The target is the chorismate mutase domain of the secreted chorismate mutase from Yersinia pestis.

Target sequence: QQCGQTAPLINERLSYMKDVAGYKAENHLPIEDRIQEEKVINSAMAQAESLGLNGESIKPLMVAQINAAKAIQYRYR

Starting nanobody, numbered sequentially along the chain: QLQLVESGGGLVQAGGSMRLSCAASRNIETFLMGWHRQAPGKQRELVAKIILGRINYADSVKGRFTISRDNTKNTVYLQMNSLKVEDTAVYYCAAEDFDTNVEYWGQGTQVTVSS

Computed backbone of the complex, before any changes:
Amino acid sequence: QQCGQTAPLINERLSYMKDVAGYKAENHLPIEDRIQEEKVINSAMAQAESLGLNGESIKPLMVAQINAAKAIQYRYR
Amino acid sequence: QLQLVESGGGLVQAGGSMRLSCAASRNIETFLMGWHRQAPGKQRELVAKIILGRINYADSVKGRFTISRDNTKNTVYLQMNSLKVEDTAVYYCAAEDFDTNVEYWGQGTQVTVSS
Repeated sequence: QQCGQTAPLINERLSYMKDVAGYKAENHLPIEDRIQEEKVINSAMAQAESLGLNGESIKPLMVAQINAAKAIQYRYR
Repeated sequence: QLQLVESGGGLVQAGGSMRLSCAASRNIETFLMGWHRQAPGKQRELVAKIILGRINYADSVKGRFTISRDNTKNTVYLQMNSLKVEDTAVYYCAAEDFDTNVEYWGQGTQVTVSS
């Protein structure tokens, strides 16, 4: 079952996010890239529309996912 | 918004070598890049992954496969040596962007190892 593998995957994932945040700090790269974030959101909305779904209904979920990723990286900076 | 295109697959004799390439449509420097494979009737499995110089391999390919990347070409490679029939699978390139938590997958390239 996948439950037995979740904890190692979560710790491994957080370790990678820490490394990415450190890399950005060392290279003076911003954690936020609003232009790229907008492109990702718009692409997801367009895919939802092409499948007959309401693109506006998935936008809040995408925004929350991006904000969570940024919050984690800021924590390790 | 990120496209991944695999190439280099095909038919090869057991004991032979093959190099797969994964071309990305934009910079992947901070992405977790990986190769996965799926043999007929089996679940997709991780083969190798690389992020910021950290590399991991599945036990079944250690010593035979090498993952590498060229950031100037936005390309990730999988060098496969000492190929075995059990390495036969569709090989997929995957990328994970920790800035957005989005995963991207290529369409796959077939590798067939004949005895």

Every structure and every verdict on binding here is computed, not measured.

What happens when the binder's arginine 54, in CDR2, changes to tyrosine? Predicted affinity decreases. Arg54 forms a salt bridge with the target's Asp19 and a hydrogen bond to its Ser15. Tyrosine still hydrogen-bonds to Asp19 and rests against it and the target's Tyr16, but it brings no positive charge and misses Ser15. The binder's Leu32 and Lys49 also lose their contacts with Tyr16. A neutral ring is probably a poor trade for the charge pair, and Arg54 stays.

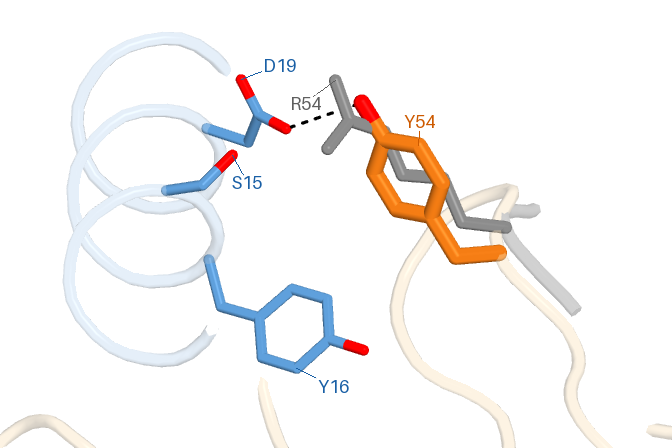
Arginine 54 (gray) to tyrosine (orange), with the target's Ser15, Tyr16 and Asp19 in blue. Dashes in these pictures mark polar contacts in a single prediction; the text goes by what most predictions agree on, which may be fewer bonds.

How does a candidate fare with asparagine 101, in CDR3, changed to histidine? Its predicted affinity is about the same. Both side chains hydrogen-bond to the target's Arg13 and touch its Gln65. Histidine gives up the backbone-mediated hydrogen bonds with Gln65 and instead reaches the target's Met17 and Ala69. The added packing may offset the lost bonds, and the starting design remains the best design so far.

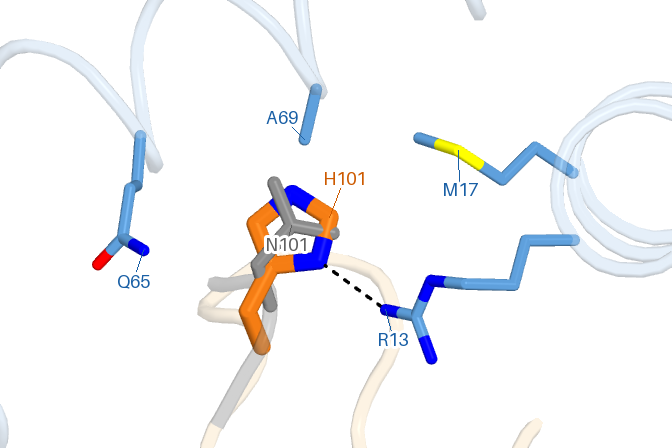
Asparagine 101 to histidine, with the target's Arg13, Met17, Gln65 and Ala69.

What about phenylalanine 98 to aspartate, in the same loop? This change lowers predicted affinity. Phe98 lies against the target's Arg13, Tyr16 and Met17, while its backbone hydrogen-bonds to the target's Gln73. The prediction cannot place Asp98 reliably, so any explanation is tentative. A short, charged side chain may be costly to pull out of water onto this partly nonpolar surface. The change is dropped.

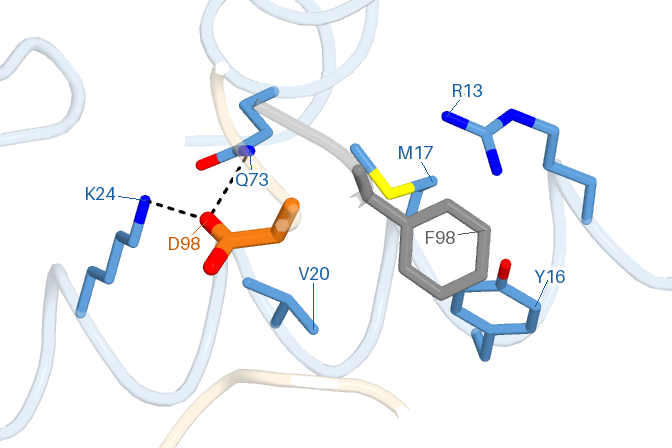
Phenylalanine 98 to aspartate, with the target's Arg13, Tyr16, Met17, Val20, Lys24 and Gln73.

Does it matter if tyrosine 104, at the end of CDR3, changes to isoleucine? Predicted affinity holds roughly steady. Tyr104 only grazes the target's Val40, and isoleucine makes no lasting contact with the target, so there seems to be little at stake here. A new hydrogen bond between the binder's Asn101 and the target's Gln2 brings no evident benefit. Tyr104 is retained.

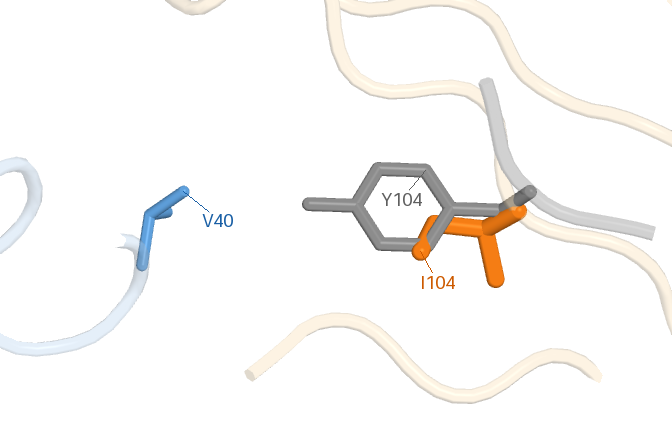
Tyrosine 104 to isoleucine, with the target's Val40.

What comes of changing leucine 52, in CDR2, to isoleucine? Predicted affinity increases, and this candidate becomes the best design so far. Both residues sit against Asp19, Val20 and Tyr23 on a target helix, so the contacts alone do not explain the gain. The two are isomers, but isoleucine branches closer to the backbone, which may fit the helix surface better or steady the loop.

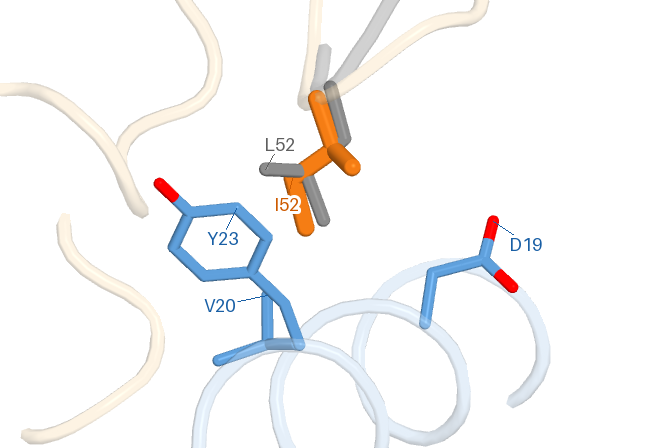
Leucine 52 to isoleucine, with the target's Asp19, Val20 and Tyr23.

With Ile52 in place, what does glutamate 29 to phenylalanine do in CDR1? It decreases predicted affinity. Glu29 both leans on the target's Tyr23 and hydrogen-bonds to it. Phenylalanine keeps the touch but has no polar group for the bond, and the binder's Ile52 loses its own contact with Tyr23. A new hydrogen bond from the binder's Arg26 to the target's Gln36 apparently does not compensate, so Glu29 stays.

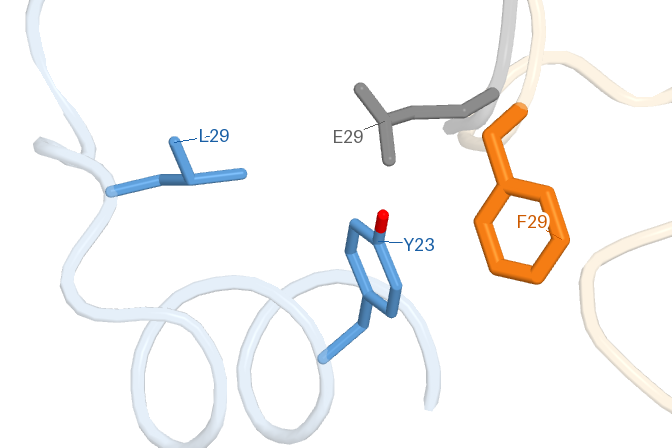
Glutamate 29 to phenylalanine, with the target's Tyr23 and Leu29.

How does CDR3 respond to changing phenylalanine 98 to glutamine? Predicted affinity rises. Where the ring touches the target's Arg13, Tyr16 and Met17, glutamine keeps Tyr16 and picks up Val20. Elsewhere, the binder's Arg26 slips away from the target's Gln36. Glutamine is neutral and longer than aspartate, so it may lie along this surface without the cost of burying a charge, though its advantage over phenylalanine is less obvious. Gln98 joins Ile52 in the best design so far.

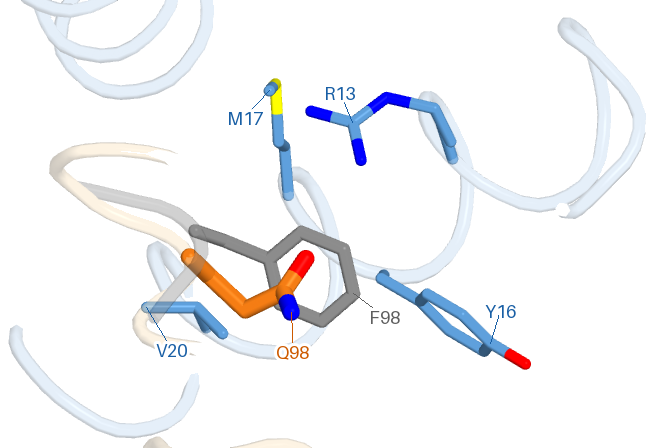
Phenylalanine 98 to glutamine, with the target's Arg13, Tyr16, Met17 and Val20.

And if glutamate 96, also in CDR3, changes to aspartate? Predicted affinity increases, and Asp96 is carried forward. Glu96 forms a salt bridge with the target's Arg13, whereas aspartate, one methylene shorter, has no persistent partner on the target. The contacts do not account for the improvement. An exposed salt bridge can be worth little once its lost hydration is paid for, and the shorter side chain may suit the shape of the loop.

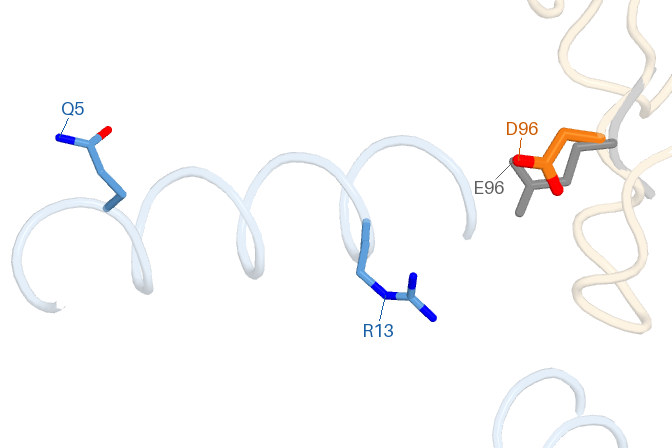
Glutamate 96 to aspartate, with the target's Gln5 and Arg13.

What is the effect of threonine 30 to asparagine, in CDR1? Predicted affinity falls sharply. Thr30 nestles against the target's Val20 and Tyr23, and asparagine holds on to Val20 alone. The binder's Gln1 and Arg26 gain hydrogen bonds to the target's Ser43 and Gln36, respectively, without rescuing the candidate. Threonine's compact shape and methyl group probably fit this spot better than a polar amide does, and Thr30 is kept.

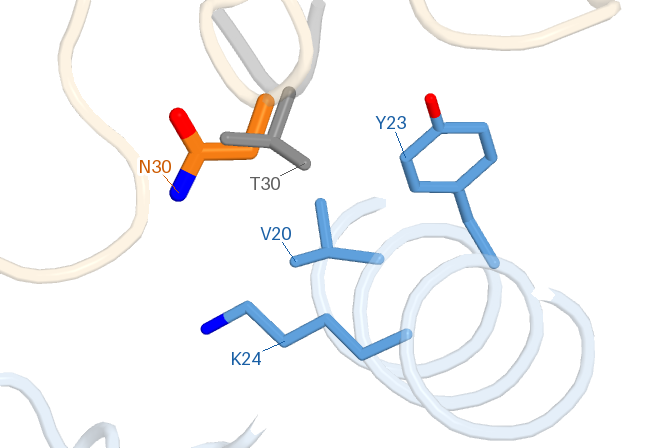
Threonine 30 to asparagine, with the target's Val20, Tyr23 and Lys24.

Now that CDR3 has changed, what happens on returning isoleucine 52 to leucine? Predicted affinity goes down, so Ile52 stays. In this background isoleucine touches the target's Asp19 and Tyr23, and leucine adds Val20. The binder's Arg26 and His36 also gain hydrogen bonds to the target's Gln36 and Gln5, respectively. More contacts do not guarantee higher predicted affinity, and the preference for isoleucine in both backgrounds hints that its shape is what counts.

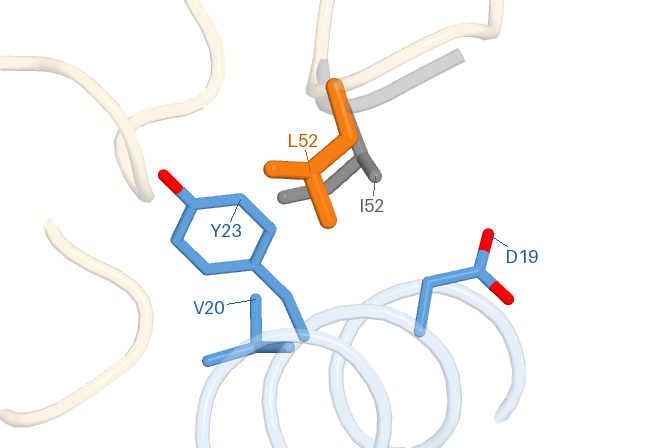
Isoleucine 52 to leucine, with the target's Asp19, Val20 and Tyr23.

Does changing leucine 32 to methionine make a difference in CDR1? Predicted affinity is essentially unchanged. Either side chain rests on the target's Tyr16. Meanwhile, the binder's Asn101 gains a contact with the target's Arg13, and the binder's Arg54 loses one with Tyr16. Two nonpolar residues of similar size seem to serve equally well, and Leu32 remains.

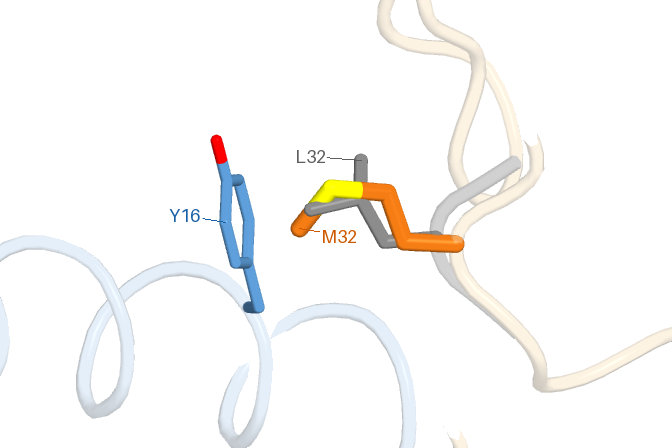
Leucine 32 to methionine, with the target's Tyr16.

What if asparagine 101 in CDR3 changes to leucine? There is no clear shift in predicted affinity. In the best design so far, Asn101 only brushes the target's Arg13 and Gln65, while leucine settles against its Met17 and Gln65. Other contacts appear too, including a backbone hydrogen bond from the binder's Gln98 to the target's Gln73. As with histidine, reaching Met17 brings no net gain, which suggests a tolerant position. Asn101 stays.

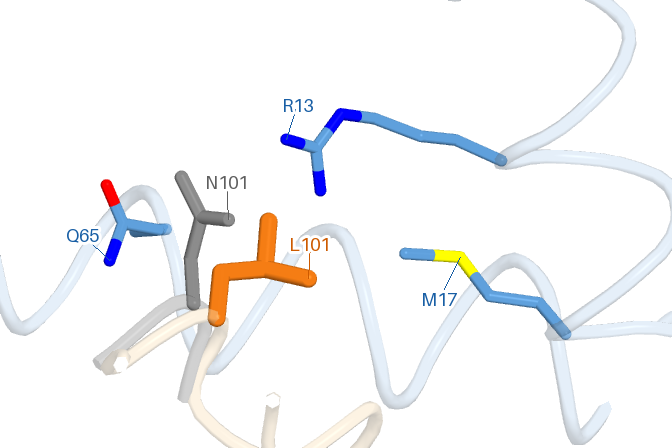
Asparagine 101 to leucine, with the target's Arg13, Met17 and Gln65.

How does arginine 26 to threonine play out in CDR1? Predicted affinity stays about level. Arg26 makes only glancing contact with the target's Gln36, and threonine finds no regular partner. The binder's Arg54 also loses its touch on the target's Tyr16. Removing a long, charged side chain with so little effect suggests that position 26 is peripheral. The change is not carried forward.

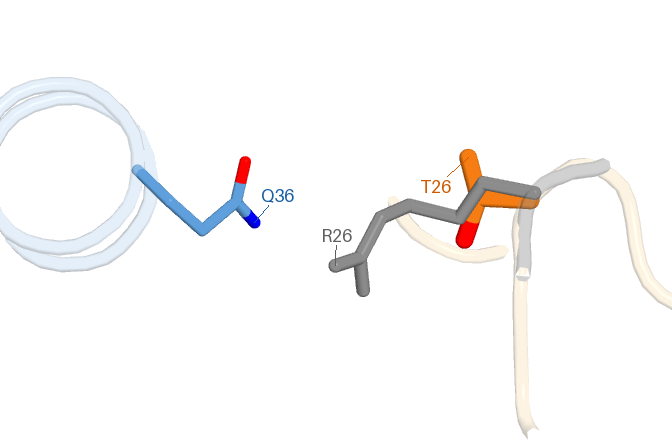
Arginine 26 to threonine, with the target's Gln36.

What does glutamate 29 to phenylalanine do alongside Asp96 and Gln98? Predicted affinity decreases here as well. The ring again touches the target's Tyr23 without replacing glutamate's hydrogen bond. The binder's Ile52 loses Tyr23, and its Arg54 loses the target's Tyr16. New contacts from the binder's His36 and Glu103 to the target's Gln5 and Gly4 do not make up the difference. The repeat supports the idea that the arrangement around Tyr23 matters, and Glu29 is kept.

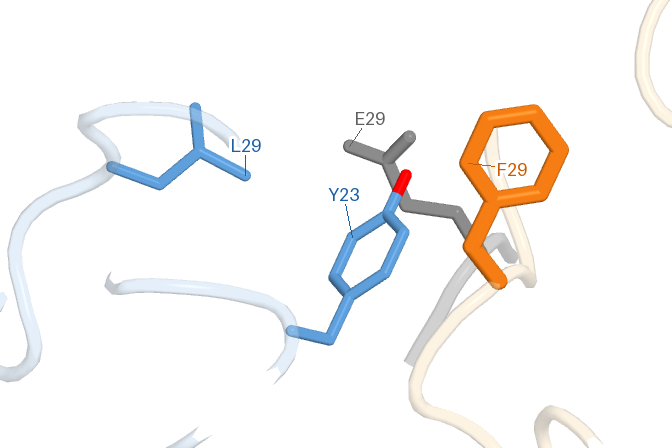
Glutamate 29 to phenylalanine, shown beside the target's Tyr23 and Leu29.

How does a candidate do with threonine 30 changed to isoleucine? Its predicted affinity is lower. Isoleucine branches like threonine, but it is larger and lacks the hydroxyl. It keeps the target's Val20 and trades Tyr23 for Lys24, while the binder's Asn101 gains a contact with the target's Arg13. Both replacements tried at this CDR1 position lose Tyr23, making that contact a plausible reason for threonine's advantage. Thr30 stays.

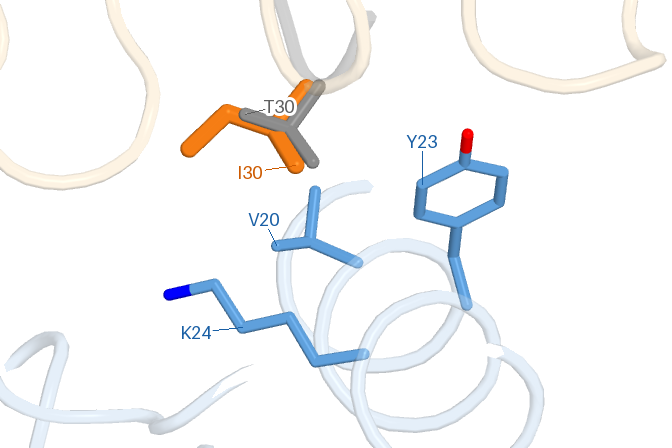
Threonine 30 to isoleucine, with the target's Val20, Tyr23 and Lys24.

What follows from changing lysine 49, in CDR2, to arginine? Predicted affinity hardly moves. Both residues form a salt bridge with the target's Glu12 and a hydrogen bond to its Tyr16, so either positive side chain appears able to do the job. Added contacts from the binder's Gln1, Arg26 and Leu46 to the target's Lys39, Gln36 and Gln5, respectively, yield no clear benefit. Lys49 is retained.

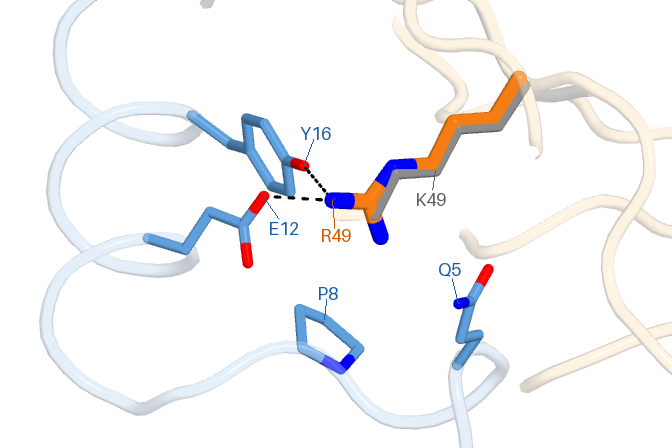
Lysine 49 to arginine, with the target's Gln5, Pro8, Glu12 and Tyr16.

The best design overall carries three changes: leucine 52 to isoleucine, phenylalanine 98 to glutamine and glutamate 96 to aspartate. Its predicted affinity is far higher than that of the starting nanobody, and its interface is modelled with moderate confidence.

Final sequence: QLQLVESGGGLVQAGGSMRLSCAASRNIETFLMGWHRQAPGKQRELVAKIIIGRINYADSVKGRFTISRDNTKNTVYLQMNSLKVEDTAVYYCAADDQDTNVEYWGQGTQVTVSS

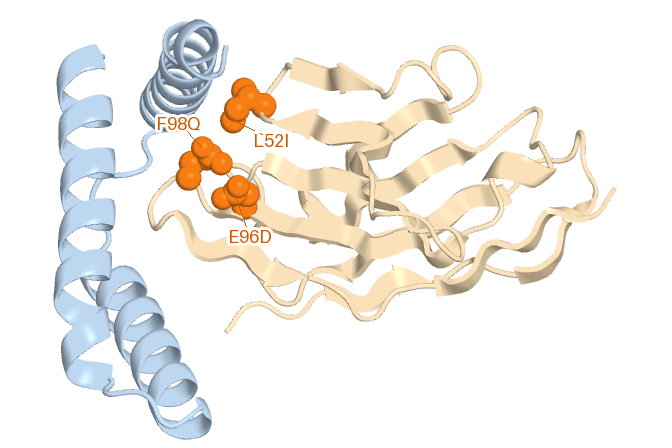
The whole final complex, with the target in pale blue, the binder in pale orange and the side chains that differ from the start as orange spheres.

The predictions favor a binder that covers the helical face formed by the target's Tyr16, Val20 and Tyr23 with closely fitting side chains of modest size. On the binder, that means threonine at 30, isoleucine at 52, leucine or methionine at 32, and a neutral glutamine at 98. Around this patch they favor polar partners: Glu29 for the target's Tyr23, Arg54 for its Ser15 and Asp19, and lysine or arginine at 49 for its Glu12. At binder position 96 they prefer aspartate to glutamate, even at the price of a salt bridge.

The final model also places the binder's Ile51 on the target's Tyr16, Asp99 with its Lys24 and Gln73, Thr100 against its Val40 and Ile66, and Gln1 by its Gln36, Val40 and Ser43, although no candidate tests those positions. Binder positions 26, 101 and 104 tolerate the changes tried without gaining from them.

The predictions argue against phenylalanine at 29 or tyrosine at 54 in place of the charged residues, against aspartate at 98, and against replacements for Thr30 that let go of the target's Tyr23. Extra contacts at the edge of the site are not expected to make up for a poorer fit on the central helix.